# Engineering a nanobody against a LysR-family helix-turn-helix protein

A protein surface that mixes hydrocarbon side chains with charged and polar groups poses a chemical problem: a binder must displace water from it while compensating for the hydrogen bonds that water supplied. Here the surface belonged to a LysR-family regulatory helix-turn-helix protein from Actinomycetes, and the binder was a 123-residue nanobody. All structures and outcomes described were computed, and none was measured.

Target sequence: MLDVTRLRVLDAVARLGSVTAAAKELHYTQPTASHHLARLEAETGARLLQRAGRRVRLTPAGQLLAGRAAEIIGRIDAAGNELAAHVGLTTGLVRLVLQRQLVCVW

Starting nanobody: QVQLVESGGGLVQAGGSLRLSCAASGRTDSIYRTAWFRQAPGKEREFVAAVNKLGGTDYADSVKGRFTISRDNAKNTVFLQMNSLKPEDTAVYYCAATDSLGEAGDPDDYDYWGQGTQVTVSS

Co-folded model of the target and the binder:
Amino acid sequence: MLDVTRLRVLDAVARLGSVTAAAKELHYTQPTASHHLARLEAETGARLLQRAGRRVRLTPAGQLLAGRAAEIIGRIDAAGNELAAHVGLTTGLVRLVLQRQLVCVW
Amino acid sequence: QVQLVESGGGLVQAGGSLRLSCAASGRTDSIYRTAWFRQAPGKEREFVAAVNKLGGTDYADSVKGRFTISRDNAKNTVFLQMNSLKPEDTAVYYCAATDSLGEAGDPDDYDYWGQGTQVTVSS
């Protein structure tokens, strides 16, 4: 089963261009981010990253999984935003009701 | 192994719009990220926008909200829609591509470059 934490690391690497930058964004050390990527490769049986001279490249499998990871992370973020909006709306409604009671007492 | 050809440049009044195209040929399946850079006379080449194969985009602060980069995978073409053009946008616009990760805004991370297309914005 794919691990969401490891998918977040892969998605960040694909967007930011390095394991170090991904670790910084996610508030991990570089060794921790590298560990998540190594575990993801082991669990899937696929090489996801490879060296290309001075640069790092996503393998075809890496591109496939990073694309799916971005979709999964996007849905998680969307769900969080929807919940936050719902809580804010509910909180705002309570404030409005209290305001109306004060005005009506005049 | 990859050839890039820009088109769509020209002369336009301030406030106008242009759409640049970057058509790729050759081993286009290896392209991970395509970007637009621009260079005005006497200035350093500067990053404008990038899109990667996974749909991720990045923009220079000076063009956010006015420019939109997009890909048409079926045609191996990347577009730059430029709205609300200003005289400061006058430059030669270059398309660039890489098969690798790296910083979108660093020209040294791109291996393939087009010949450039002139965009001129008159006031």

Residues were numbered sequentially along each chain, without an antibody numbering scheme. Each mutant was made from the best design so far, called the template. The first template was the starting nanobody, which could not be placed reliably on the target.

Mutant 1. Changing aspartate 111 to asparagine, in the nanobody's third binding loop (CDR3), rendered it a weaker predicted binder than the template. The mutation removed a negative charge with little change in shape. Neither design had a dependable binding geometry, so no contact could explain the loss.

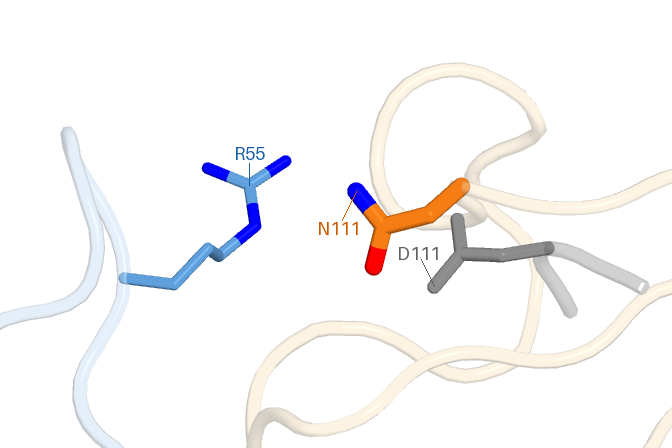
Aspartate 111 to asparagine beside target Arg55, with the old side chain gray, the new one orange and the target blue, as in all close-ups. Each close-up shows one of several predicted models, with close polar atoms joined by dashes; the text counts only contacts that most of the models share.

Mutant 2. With threonine 98 to tyrosine, also in CDR3, predicted binding deteriorated. A small hydroxyl-bearing side chain had become a bulky aromatic one, but the complex remained too uncertain to supply a reason. Thr98 was kept.

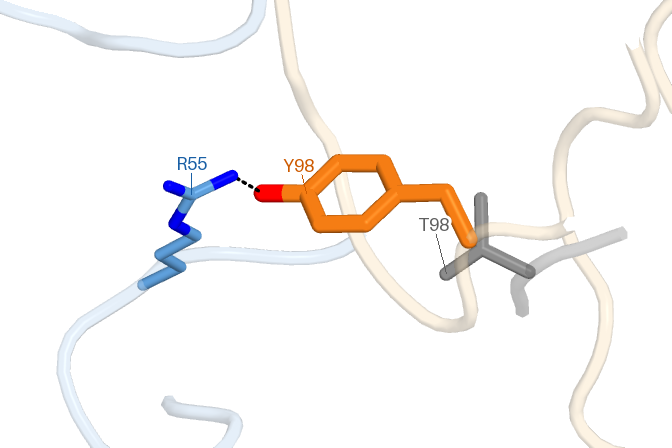
Threonine 98 to tyrosine, shown with target Arg55.

Mutant 3. Aspartate 111 to leucine, when placed in the template, shifted modelled binding unfavorably. Again no contacts could be assigned. Since both a polar and a hydrophobic neutral replacement had fared worse, the charge of Asp111 appeared useful.

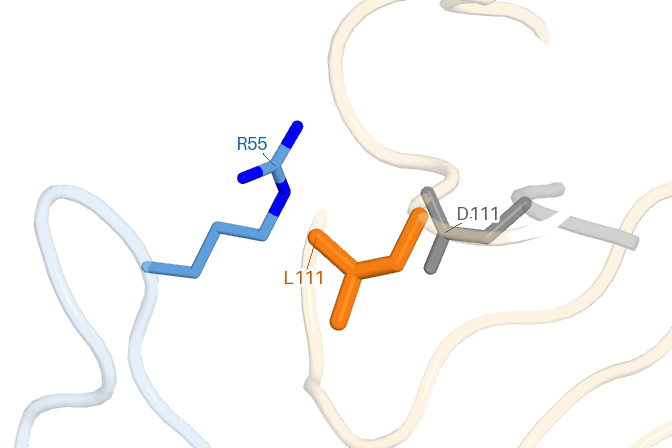
Aspartate 111 to leucine, shown with target Arg55.

Mutant 4. In the CDR3 variant serine 100 to aspartate, computed affinity decreased relative to the template. The binding geometry was still unresolved and offered no explanation. Negative charge evidently did not suit every position in this loop, and the starting design remained the template.

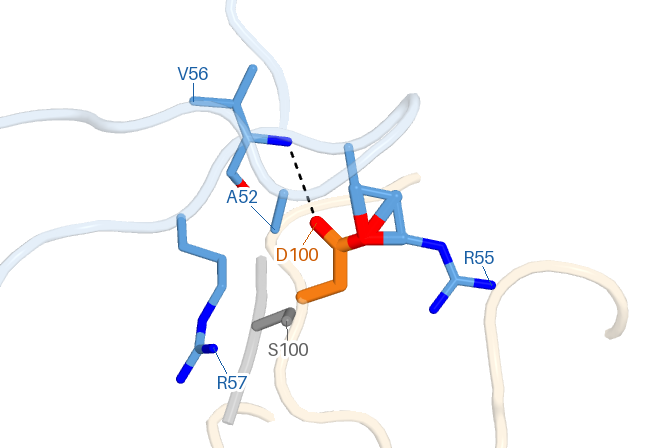
Serine 100 to aspartate, with target Ala52, Arg55, Val56 and Arg57.

Mutant 5. For tyrosine 32 to phenylalanine in CDR1, combined with serine 100 to tyrosine, affinity was estimated to be higher than the template's. A well-defined complex now emerged. Binder Phe32 lay against target Leu58, while binder Tyr100 covered Ala52, Arg55, Val56 and Arg57 on the target's strands. Removing a hydroxyl plausibly suited the leucine neighbor, and a tyrosine ring can rest along arginine side chains as serine cannot. Neither mutation was tested alone, and both were carried forward.

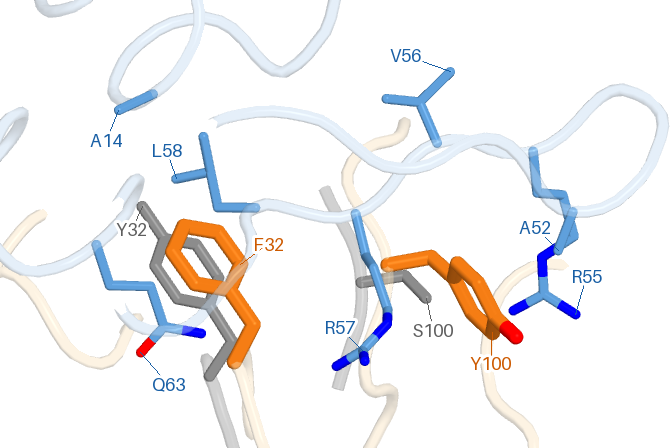
Tyrosine 32 to phenylalanine and serine 100 to tyrosine, with target residues including Ala52, Arg55, Val56, Arg57 and Leu58.

Mutant 6. As a result of asparagine 52 to threonine, in CDR2, predicted affinity was gained. Binder Asn52 had only grazed target Ala14, whereas Thr52 hydrogen-bonded to the backbone of Ala14 and Arg15 in a target helix. The shorter side chain may have let the nanobody settle closer, since its Phe32, Leu54 and Leu101 gained packing against target Gly17, Ala14 and Val13, respectively. This mutant became the template.

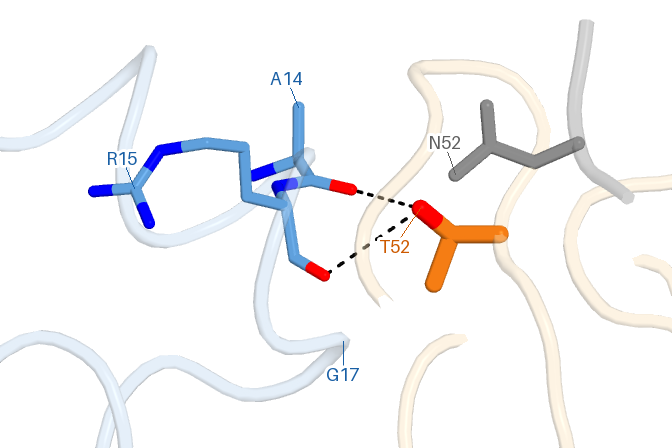
Asparagine 52 to threonine, with target Ala14, Arg15 and Gly17.

Mutant 7. Aspartate 29 to glutamine in CDR1, together with aspartate 111 to asparagine, was predicted to make the nanobody less potent at binding. Binder Asp29 had lacked a steady partner, and Gln29 merely brushed target Gln63. Binder Asp111, however, had formed a salt bridge with target Arg55, which Asn111 scarcely reached, and the hydrogen bond from binder Thr98 to that arginine also disappeared. The lost salt bridge was the likelier cause, in keeping with mutant 1. The pair was discarded.

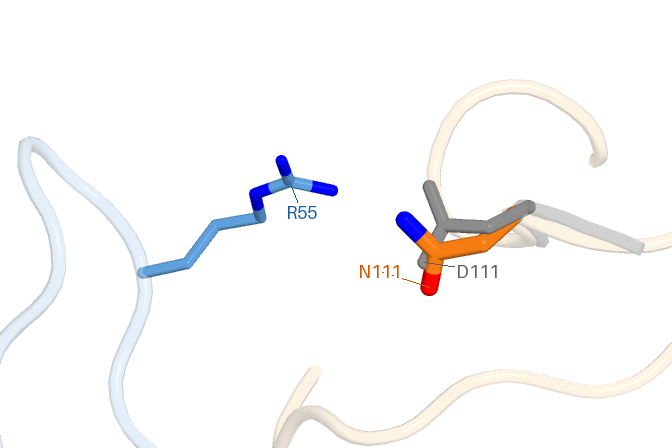
Aspartate 111 to asparagine, shown with target Arg55.

Mutant 8. With leucine 54 to phenylalanine, in CDR2, modelled binding improved. The leucine had packed only against target Ala14, but the phenylalanine also reached Arg15, Leu58, Gln63 and Ala66. Its broad ring apparently filled a space where two target helices met a strand. Binder Arg33 also gained a hydrogen bond to the backbone of target Leu16. Phe54 entered the template.

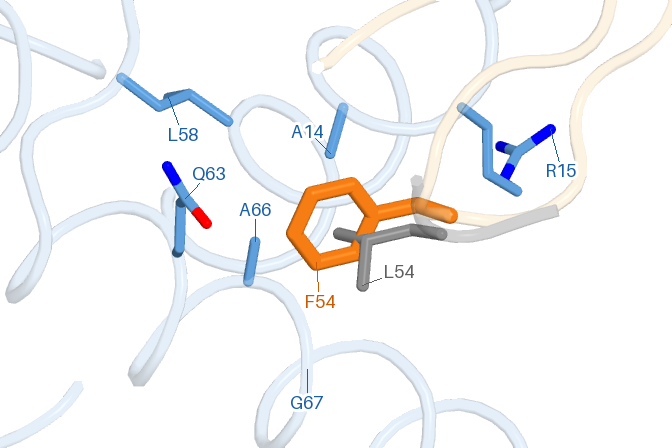
Leucine 54 to phenylalanine, with target Ala14, Arg15, Leu58, Gln63, Ala66 and Gly67.

Mutant 9. Placing phenylalanine 54 to methionine in the template shifted predicted binding unfavorably. Of the ring's partners on the target, methionine retained only Ala14. A new hydrogen bond from binder Arg33 to the backbone of target Gly17 did not compensate. Hydrophobic character alone thus seemed insufficient, and Phe54 stayed.

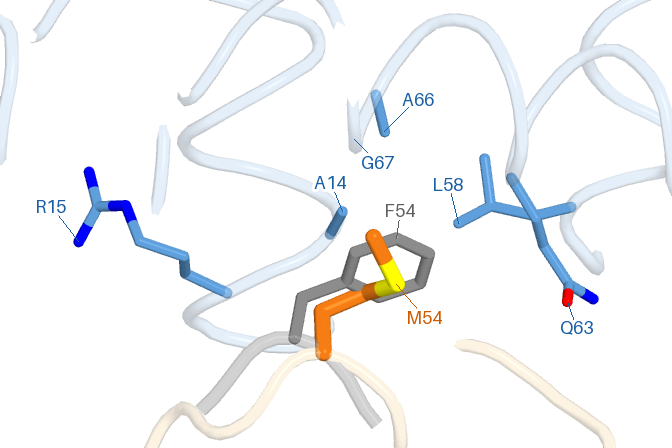
Phenylalanine 54 to methionine, with target Ala14, Arg15, Leu58, Gln63, Ala66 and Gly67.

Mutant 10. In the variant combining phenylalanine 54 to glycine with tyrosine 100 to glycine, computed affinity decreased sharply. Gly54 made only glancing contact with target Ala14 and Arg15, as did Gly100 with Val56 and Arg57, and binder Thr98 lost its hydrogen bond to Arg55. Binder Thr52 and Lys53 gained packing on target Arg15 and Gln63, respectively, but this apparently could not replace the surface buried by the rings. The cost of each mutation could not be separated, and neither was kept.

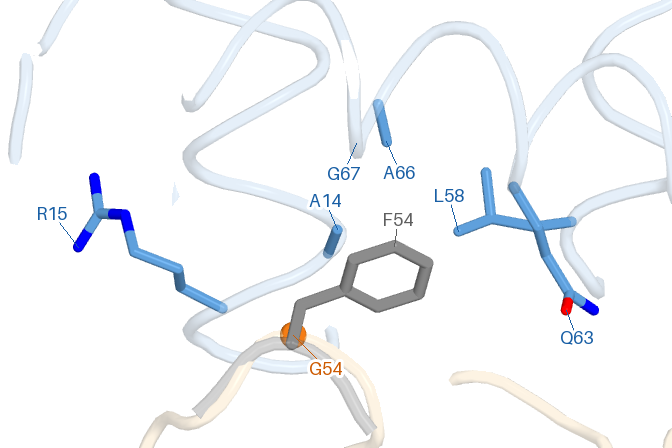
Phenylalanine 54 to glycine, with target Ala14, Arg15, Leu58, Gln63, Ala66 and Gly67.

Mutant 11. For phenylalanine 54 to proline with leucine 101 to serine, in CDR3, affinity was estimated to be far below the template's. The nanobody no longer had a reliable position on the target. In the template, Leu101 had nestled against target Val13, Gly17 and Val56 and shared a backbone hydrogen bond with Val56. Serine offered little hydrophobic surface, while proline removed the aromatic ring and may have distorted CDR2. Either or both could have been responsible, and the pair was dropped.

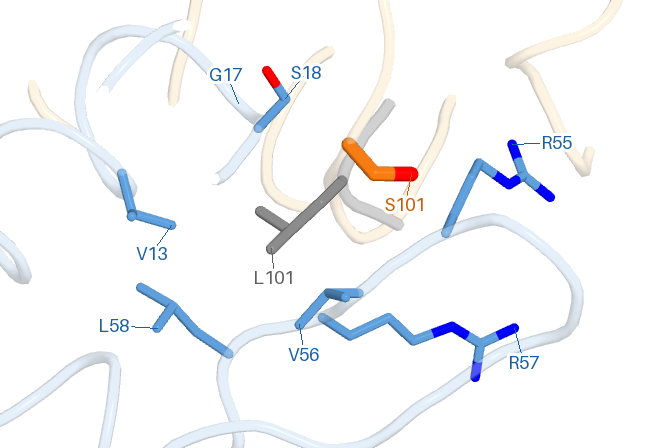
Leucine 101 to serine, with target residues including Val13, Gly17 and Val56.

Mutant 12. As a result of lysine 53 to methionine and aspartate 58 to glutamine, both in CDR2, predicted affinity was neither appreciably gained nor lost. Met53 replaced the lysine's hydrogen bond to target Gln63 with packing. Gln58 skimmed target Leu16, whereas Asp58 had made no lasting contact. Binder Arg33 moved its hydrogen bond from the backbone of target Leu16 to that of Gly17, and binder Thr52 and Phe54 lost their hold on Arg15. The exchanges seemed to balance, and the template was retained.

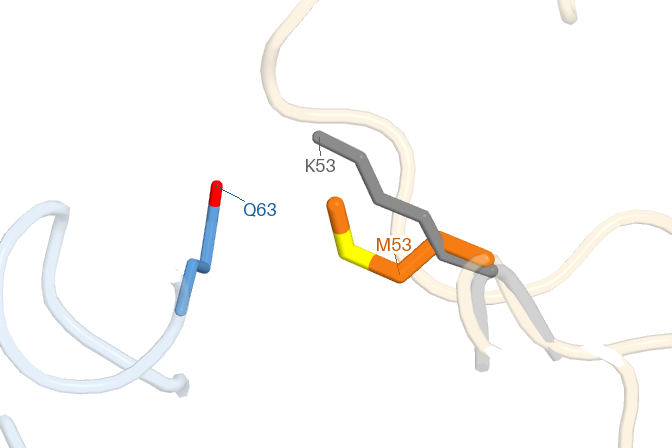
Lysine 53 to methionine, shown with target Gln63.

Mutant 13. Proline 107 to glutamate, in CDR3, left the nanobody about equally potent in predicted binding. Neither residue engaged the target steadily, which probably explained why the added charge mattered little. The mutation was not adopted.

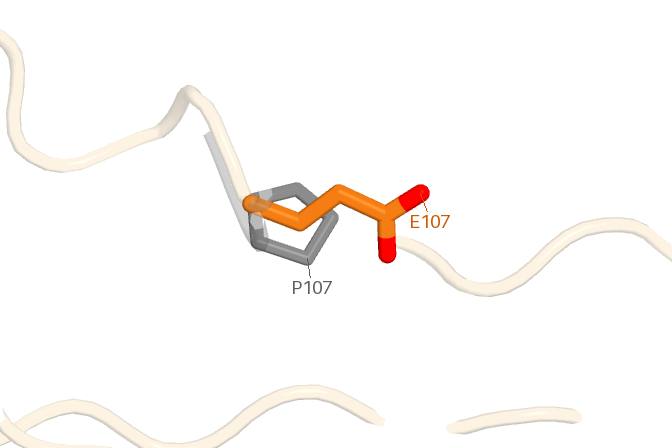
Proline 107 to glutamate, with no target residue near enough to be drawn.

Mutant 14. With phenylalanine 54 to isoleucine, modelled binding deteriorated greatly. Isoleucine kept contact with target Ala14 and Arg15 but gave up Leu58, Gln63 and Ala66, and binder Thr52 lost its hydrogen bond to the Arg15 backbone. Branching close to the main chain may have fitted poorly, although the contacts did not fully explain why the penalty exceeded methionine's. Phe54 was retained.

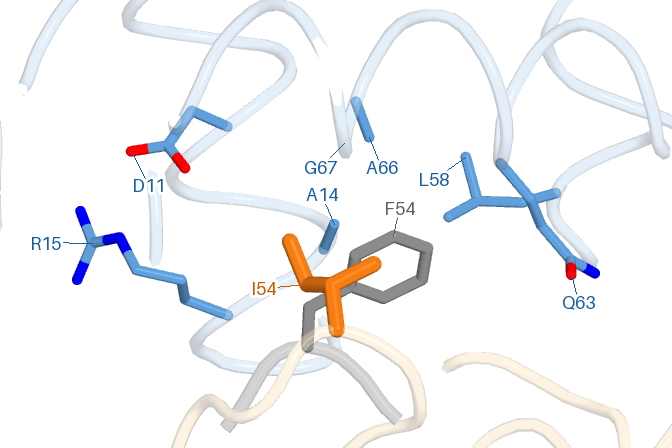
Phenylalanine 54 to isoleucine, with target residues including Ala14, Arg15, Leu58, Gln63 and Ala66.

Mutant 15. Tyrosine 100 to glutamine and aspartate 111 to tyrosine, placed together in the template, shifted computed binding unfavorably. Gln100 packed against target Ala52 and Arg55 and hydrogen-bonded to the Ala52 backbone, but no longer covered Val56 or Arg57. Tyr111 traded the Arg55 salt bridge for faint contact with target Ala52, Gly53 and Arg54. Binder Thr98 also lost its bond to Arg55, and Phe54 its packing on target Leu58. New contacts from binder Arg33, Thr52 and Asp109 did not make up the difference. Both mutations plausibly contributed, and neither was kept.

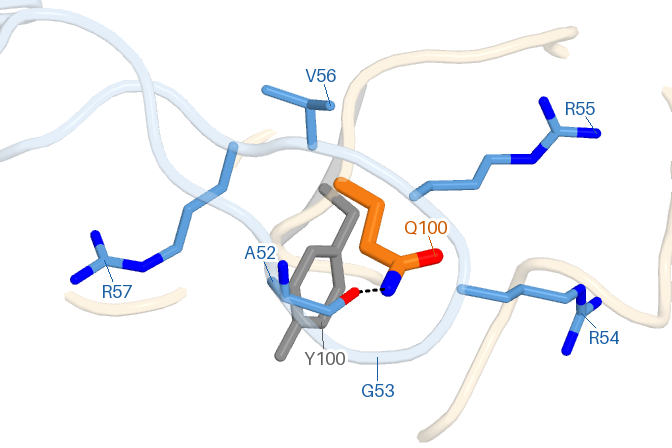
Tyrosine 100 to glutamine, with target residues Ala52 through Arg57.

Mutant 16. In the variant aspartate 58 to histidine, predicted affinity roughly matched the template's. Unlike the aspartate, binder His58 rested against target Leu16, but binder Arg33 lost its hydrogen bond to that leucine's backbone. One interaction may simply have offset the other, and the template stood.

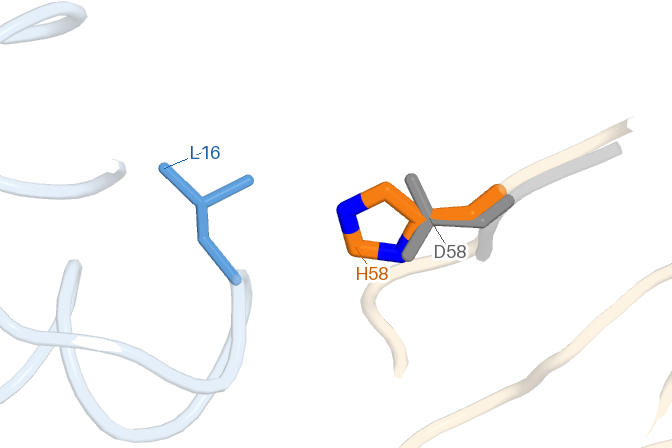
Aspartate 58 to histidine, shown with target Leu16.

The best design overall was mutant 8, which carried tyrosine 32 to phenylalanine, asparagine 52 to threonine, leucine 54 to phenylalanine and serine 100 to tyrosine. It was predicted to bind far better than the starting nanobody, through a confidently modelled interface.

Final sequence: QVQLVESGGGLVQAGGSLRLSCAASGRTDSIFRTAWFRQAPGKEREFVAAVTKFGGTDYADSVKGRFTISRDNAKNTVFLQMNSLKPEDTAVYYCAATDYLGEAGDPDDYDYWGQGTQVTVSS

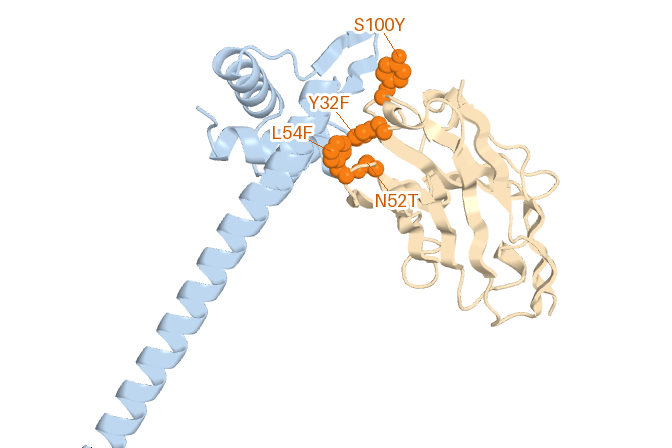
The final complex, with the target pale blue, the nanobody pale orange and the side chains that differ from the start as orange spheres.

The predictions favored a binder with aromatic rings on two parts of this target: Phe54 where the helices met Leu58, and Tyr100 across the strands. Binder Phe32 and Leu101 added hydrophobic packing. The preferred polar groups were a small hydroxyl side chain at position 52, bonding to the target's helical backbone, and a carboxylate at 111, which joined Thr98 in holding target Arg55. Binder Arg33 and the main chain of Leu101 and Gly102 made further hydrogen bonds to the target backbone, while positions 53, 58 and 107 tolerated the changes tried. The predictions disfavored nonaromatic residues at 54, neutral residues at 111, tyrosine at 98 and aspartate at 100, as well as the double mutants that gave up Tyr100 or Leu101.